How does a binder grip a surface that offers small alanines on a helix, the backbone of a strand, and scattered charges? Greasy patches need covering, while polar groups taken out of water need new partners. That is the problem at this site on LptE, a lipopolysaccharide-assembly lipoprotein from Alteromonadaceae.

Target sequence: MKKLFQFAAVLVCSSWLLGCGFHLRSAPSLPQNINSVAIESARAHAPLARALKKQLNVYGLSSVDNDYSAVNDKIDIYLLPEKLERQLLSVYPSGQVAEYELIYVVRYRVQFPNKEALMAQFEVVRDYQDDPDQVLAKSRELELMLDEMRDEAADIIIRRLSSQAVAATSAN

Starting minibinder, 71 residues: RRHRIRRLLRVVRRLVDRVESEGVREILRELLRQAERWLEQGELDESEDMARQIYSMAKLYVEEQEEARRQ

Predicted starting complex, target first:
């Protein structure tokens, strides 16, 4: 019955991974008078705006277009143009890039009802190893990494809303 | 680690005091009070994360203010 033991070992290892408590556990706490989040970006159909709307839906928070001006109980988020920087870390003996640092700079404005807008900025950083012998595989891997960086950025924005909202309502 | 976070919070407070917008400055001060409460409660990760967030925001305002003065 070695297959049964192997299945049990996989299930135990998998439950360890599922049991890791990182940023997936809880939605942010928002003030009760705030019902939705309006998202606008400097560019139409920006990938970060899509990631942010997706992540809000995962947390069960309502998102609306910025043109929905009848709602005064919303948080307004305006995404400025994102910036992706590359920093060379190493090269192969051939002179081709072997490794670089990706720096995803996110800038946005958050507006709480009846408060002055806050400008915020942060960076998501990854190291990326390239391989000139596997161009298509590495190109696909880079695309997936950029999507993960955008998902992390969206989560950072959402996680920060709760404390920002409390601070905005508590400020004299 | 606690001592380092306390020094960071002092640096951040000085930077926040340089933010000229009263509305923004007051919100950043409230976030700073929350980071200080977390430090007192032993919530070191939360306190440090908040301090870095406040620093990043305050720096944006102060840098923009200094750029405006050069023009």
């Amino acid at each position: 019955m070695k297959k049964l033991f192997q299945f049990a070992a996989v299930l135990v290892c998998s439950s360890w991974l599922l049991g890791c408590g990182f940023h997936l556990r809880s939605a942010p706490s928002l003030p009760q008078n705030i019902n939705s989040v309006a998202i606008e970006s400097a560019r139409a159909h920006a990938p970060l705006a899509r990631a942010l709307k997706k992540q809000l839906n995962v947390y069960g928070l309502s998102s609306v277009d910025n043109d929905y001006s009848a709602v005064n109980d919303k948080i307004d988020i305006y995404l400025l143009p994102e910036k992706l920087e590359r920093q060379l870390l190493s090269v192969y003996p051939s002179g081709q890039v072997a490794e670089y640092e990706l720096i995803y700079v996110v800038r946005y404005r958050v507006q709480f009802p009846n408060k002055e807008a806050l400008m915020a900025q942060f960076e998501v950083v990854r190291d990326y190893q390239d391989d000139p012998d596997q161009v298509l595989a590495k190109s696909r891997e880079l695309e997936l990494m950029l999507d993960e960086m955008r998902d992390e950025a969206a989560d950072i924005i959402i996680r920060r809303l709760s404390s920002q909202a409390v601070a905005a309502t508590s400020a004299n | 680690r606690r001592h380092r976070i306390r020094r960071l919070l002092r640096v951040v407070r000085r930077l926040v005091d340089r933010v000229e917008s009263e509305g923004v400055r007051e919100i950043l001060r409230e976030l700073l009070r929350q980071a200080e409460r977390w430090l007192e409660q032993g919530e070191l990760d939360e306190s440090e994360d908040m301090a870095r967030q406040i620093y990043s925001m305050a720096k944006l305002y102060v840098e923009e203010q200094e750029e405006a003065r050069r023009q």

Every structure and ranking here comes from computation, and no affinity has been measured. Each mutant is built on and compared with the reference, the best design so far. Edited residues always belong to the binder.

## Mutant 1

Q: In helix 2, Val24 rests against target Glu116, and Leu31 against target Ser163 and Ala167. What happens with Val24 to Met and Leu31 to Ile?

A: The mutant ranks far lower, with no reliable placement on the target. Both side chains stay hydrophobic, so shape may be the trouble.

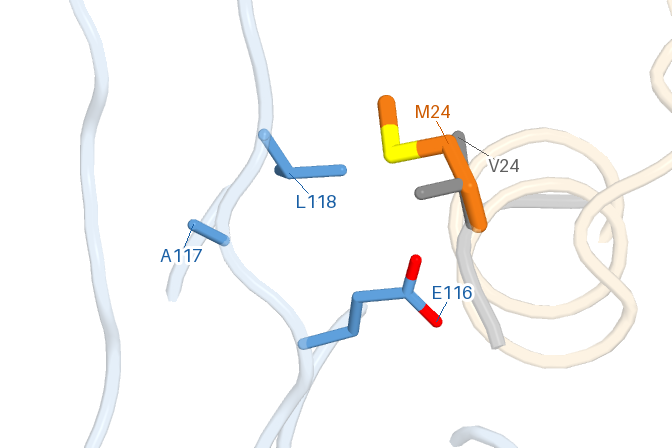
Val24 to Met overlaid on the reference pose near Glu116 and Leu118, with the old side chain gray, the new orange and target residues blue. Throughout, dashed lines are the polar contacts of just the one model drawn; the text goes by what most predictions agree on, which may be fewer bonds.

## Mutant 2

Q: Ile27 covers target Ala167 and Ala168, beside Leu31. How do Ile27 to Phe and Leu31 to Phe fare?

A: They are predicted to diminish binding sharply, and the binder's position becomes uncertain. Aromatic rings may be too bulky where the helices meet.

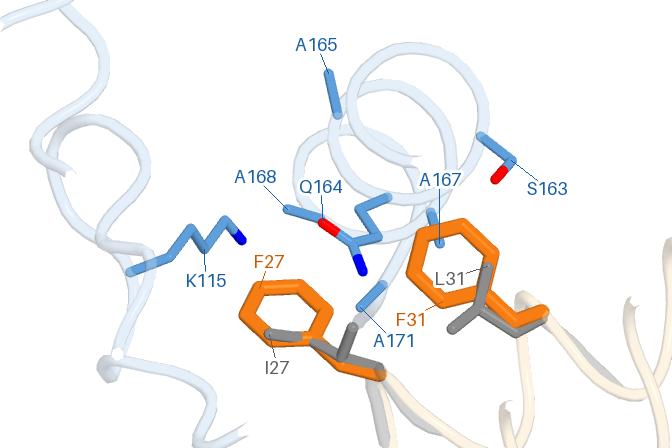
Ile27 to Phe and Leu31 to Phe overlaid on the reference pose near Ser163, Ala167 and Ala168.

## Mutant 3

Q: In helix 3, Met57 touches target Ala120, and Leu60 lies across target Met119, Ala120 and Gln121. What about Met57 to Ile with Leu60 to Val?

A: This ranks lower. Ile57 adds target Leu118, and binder Glu64 gains a salt bridge to target Arg107, but Val60 only grazes the strands. Valine's shorter reach plausibly outweighs those gains.

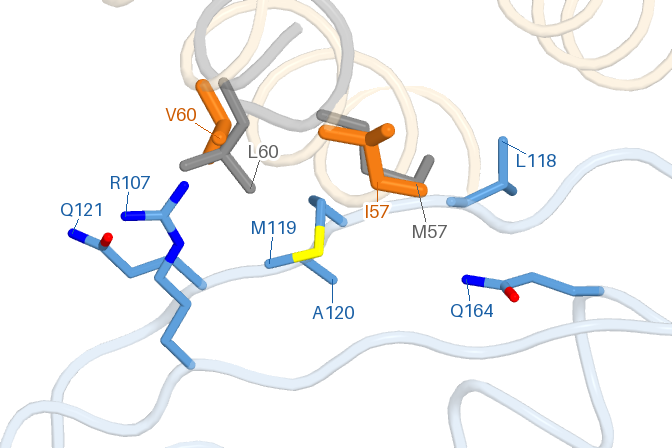
Met57 to Ile and Leu60 to Val beside Arg107 and Leu118 through Gln121.

## Mutant 4

Q: Glu26, in helix 2, brushes target Ala171 and Asn172, while Leu31 meets target Ser163 and Ala167. Where do Glu26 to Arg and Leu31 to Phe lead?

A: To a much lower rank, without a dependable complex. Phe31, shared with mutant 2, is a suspect, though the charge reversal could contribute.

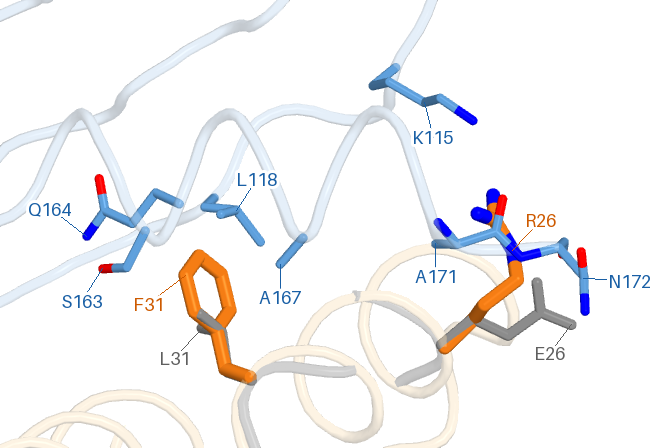
Glu26 to Arg and Leu31 to Phe overlaid on the reference pose near Ser163, Ala167 and Ala171.

## Mutant 5

Q: Ile27 sits on the target's alanines. Tyr61, in helix 3, touches target Met119 and hydrogen-bonds to its backbone and Ala117's. What follows from Ile27 to Leu and Tyr61 to Phe?

A: Predicted binding is greatly diminished, and no convincing pose emerges. Leucine branches differently, and phenylalanine has no hydroxyl to offer the backbone. Either could matter.

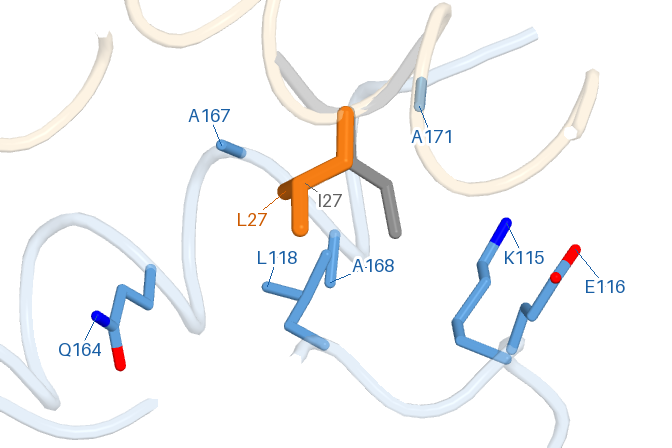
Ile27 to Leu overlaid on the reference pose near Leu118, Ala167 and Ala168.

## Mutant 6

Q: Gln53, in helix 3, leans on target Arg160 and hydrogen-bonds to target Gln164. How does Gln53 to Glu do, with Ile27 to Met over the alanines?

A: The pair ranks lower. Glu53 keeps those contacts and adds a salt bridge to Arg160, while Met27 trades target Ala167 for Glu116. The lost alanine cover may cost more than the bridge repays.

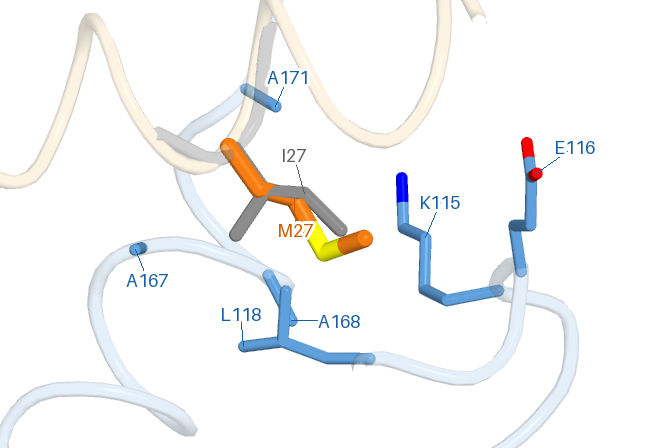
Ile27 to Met near Glu116, Ala167 and Ala168.

## Mutant 7

Q: Leu9, in helix 1, has no lasting target contact, and Glu26 skims target Ala171 and Asn172. What comes of Leu9 to Ile and Glu26 to Pro?

A: The mutant ranks higher and becomes the reference, carrying both edits forward. Neither position changes its contacts, so these offer no explanation. Proline might steady the start of helix 2.

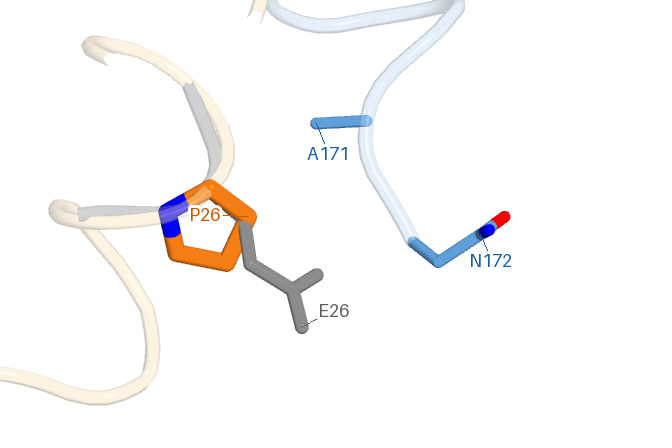
Glu26 to Pro beside Ala171 and Asn172.

## Mutant 8

Q: Ile27 now also reaches target Leu118, and Gln53 still meets target Arg160 and Gln164. What do Ile27 to Met and Gln53 to Arg do?

A: They rank far lower, leaving the docking in doubt. Arg53 would face another positive charge at Arg160, possibly compounding a poor fit from Met27.

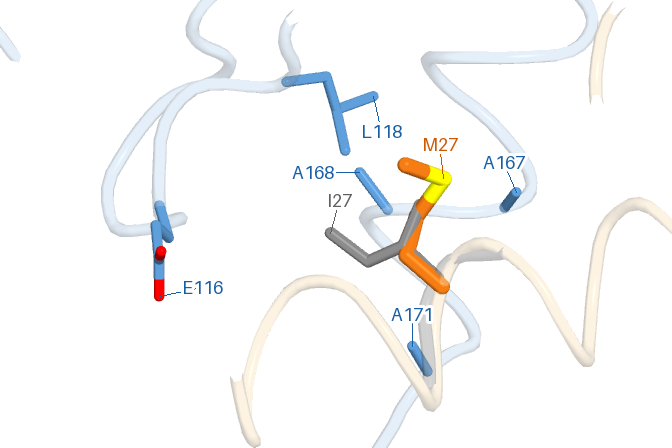
Ile27 to Met overlaid on the reference pose near Leu118, Ala167 and Ala168.

## Mutant 9

Q: Ser21 hydrogen-bonds to target Glu116, while Glu43 has no regular target partner. Both lie in loops. What about Ser21 to Asp and Glu43 to Met?

A: A steep drop in rank follows. Neither new residue holds the target, the binder shifts, and Val24 loses target Glu116 as Ile27 loses Ala167 and Ala168. Aspartate probably repels the glutamate that serine bonded to.

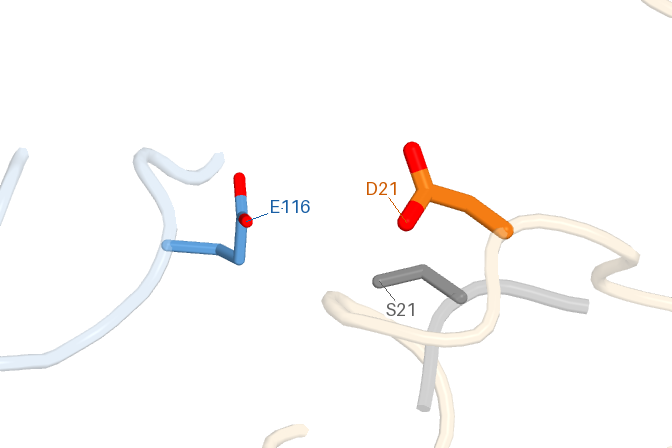
Ser21 to Asp with Glu116.

## Mutant 10

Q: Met50, in helix 3, grazes target Ser163, and Leu60 covers the target strand. How do Met50 to Arg and Leu60 to Lys compare?

A: They are predicted to diminish binding severely, and no trustworthy pose appears. Lysine would put charge on a largely nonpolar patch near target Arg107, though Arg50 may also hurt.

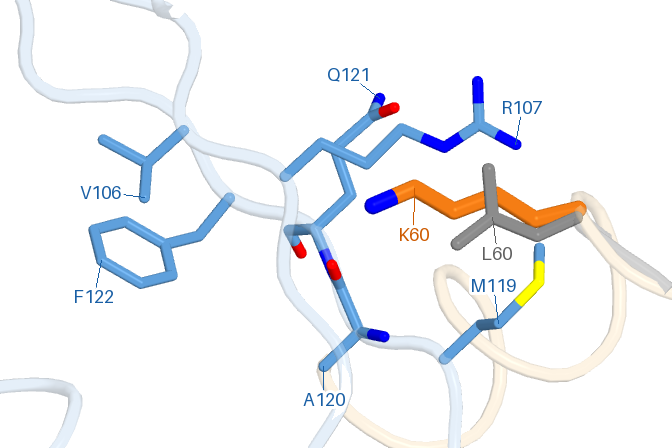
Leu60 to Lys overlaid on the reference pose near Arg107 and Met119 through Gln121.

## Mutant 11

Q: Leu31 touches the target's helix and Leu60 its strand. What results from Leu31 to Ile and Leu60 to Pro?

A: This mutant ranks far lower and cannot be placed with confidence. Proline within helix 3 likely breaks its backbone hydrogen bonding, and Ile31 is already suspect from mutant 1.

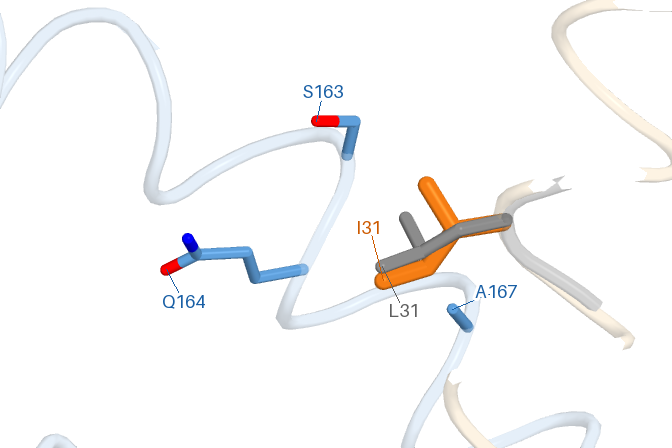
Leu31 to Ile overlaid on the reference pose near Ser163, Gln164 and Ala167.

## Mutant 12

Q: Ser56, in helix 3, hydrogen-bonds to target Gln121's backbone, beside Leu60's patch. What happens with Ser56 to Phe and Leu60 to Val?

A: The rank falls far lower. Phe56 merely brushes Gln121 and Val60 keeps only target Met119, although binder Met57 gains target Leu118. Losing the hydrogen bond and leucine's reach together probably loosens the strand contact.

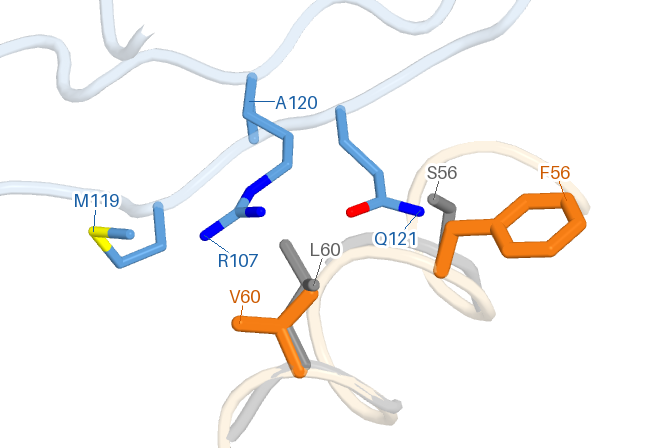
Ser56 to Phe and Leu60 to Val beside Met119, Ala120 and Gln121.

## Mutant 13

Q: Gln34, in helix 2, makes no persistent target contact, and Tyr61 bonds to the backbone of target Ala117 and Met119. How do Gln34 to Glu and Tyr61 to His fare?

A: They are predicted to boost binding, and both enter the reference. His61 gives up the Ala117 bond, keeps the Met119 bond, and nestles against target Leu118 and Met119. Glu34 grazes target Ser163, while binder Glu30 gains target Ala171 and binder Glu64 gains Met119. A smaller ring that still hydrogen-bonds may seat better, though the edits' effects cannot be separated.

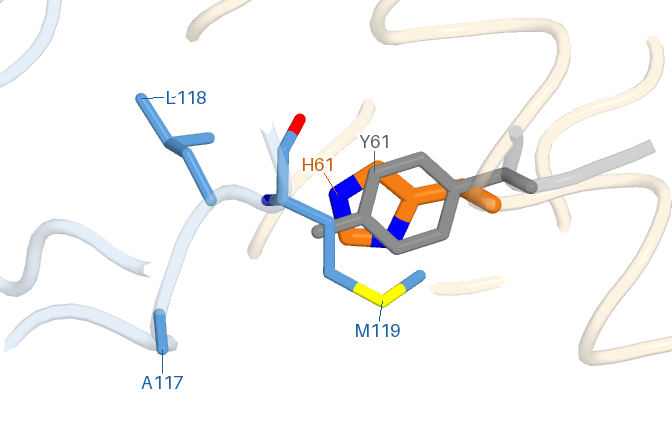
Tyr61 to His beside Ala117, Leu118 and Met119.

## Mutant 14

Q: Ser21 bonds to target Glu116, and Met50 lightly touches target Ser163. What about Ser21 to Tyr with Met50 to Ser?

A: The result ranks much lower, with no credible pose. Tyrosine's hydroxyl may sit too far out to replace serine's, and shrinking Met50 could disturb the binder's own packing.

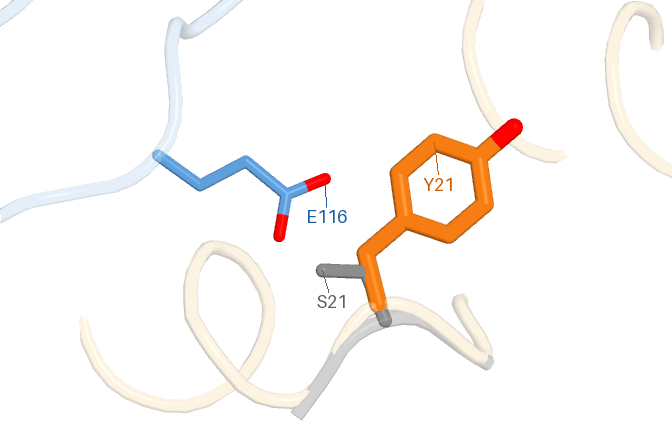
Ser21 to Tyr overlaid on the reference pose near Glu116.

## Mutant 15

Q: Ile27 now touches target Lys115, Leu118, Ala167 and Ala168, and Glu64, in helix 3, rests on target Met119. What do Ile27 to Leu and Glu64 to Pro bring?

A: Predicted binding diminishes steeply, and the complex is uncertain. As in mutant 5, leucine may fit poorly, while proline could kink the helix.

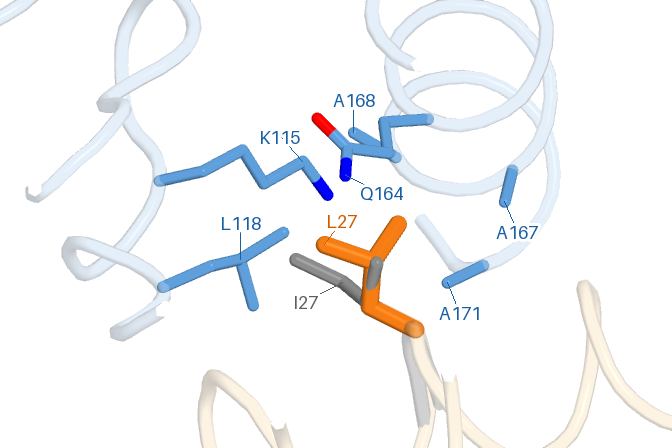
Ile27 to Leu overlaid on the reference pose near Lys115, Leu118, Ala167 and Ala168.

## Mutant 16

Q: Next to Ile27's patch, Glu30 lies along target Ala167, Ser170 and Ala171. Where do Ile27 to Arg and Glu30 to Arg rank?

A: Far lower, with no reliable docking. These long, positive side chains probably suit neither the alanines nor nearby target Lys115.

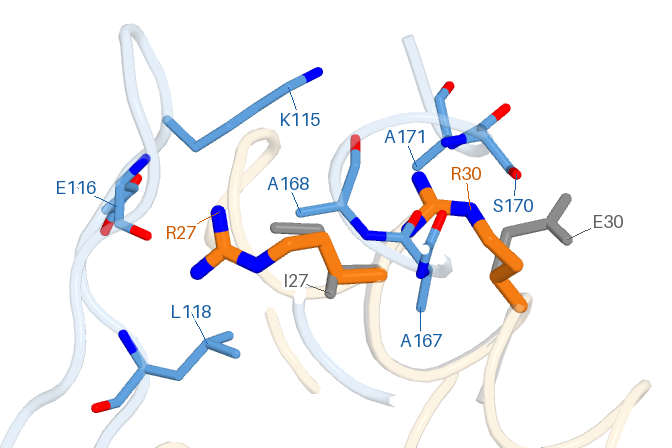
Ile27 to Arg and Glu30 to Arg overlaid on the reference pose near Lys115, Ala167, Ser170 and Ala171.

## What the target wants

The best design is mutant 13, which ranks higher than the start and has a confidently predicted interface. It carries Leu9 to Ile, Glu26 to Pro, Gln34 to Glu and Tyr61 to His.

Final sequence: RRHRIRRLIRVVRRLVDRVESEGVRPILRELLREAERWLEQGELDESEDMARQIYSMAKLHVEEQEEARRQ

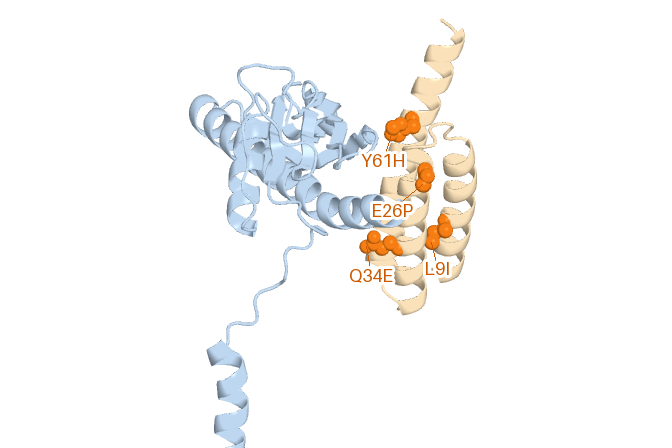
The final complex, with the target pale blue, the binder pale orange and side chains that differ from the start as orange spheres.

Because edits come in pairs, lessons about single positions are inferences. Against the target's alanine-rich helix, the predictions favor aliphatic side chains of a particular shape, binder Ile27 and Leu31, flanked by Glu30. Along the target's strand and loop, they favor Val24, Met57 and the full reach of Leu60.

Among polar binder residues, they favor small hydroxyls at Ser21 and Ser56, for target Glu116 and the Gln121 backbone, neutral Gln53 for target Gln164, and a hydrogen-bonding ring, His61, for the Met119 backbone.

They disfavor aromatic bulk or charge in place of Ile27, rings at Leu31, a shortened or charged Leu60, like charges facing target Glu116 or Arg160, and proline within helix 3. Even an added salt bridge does not appear to make up for lost hydrophobic cover.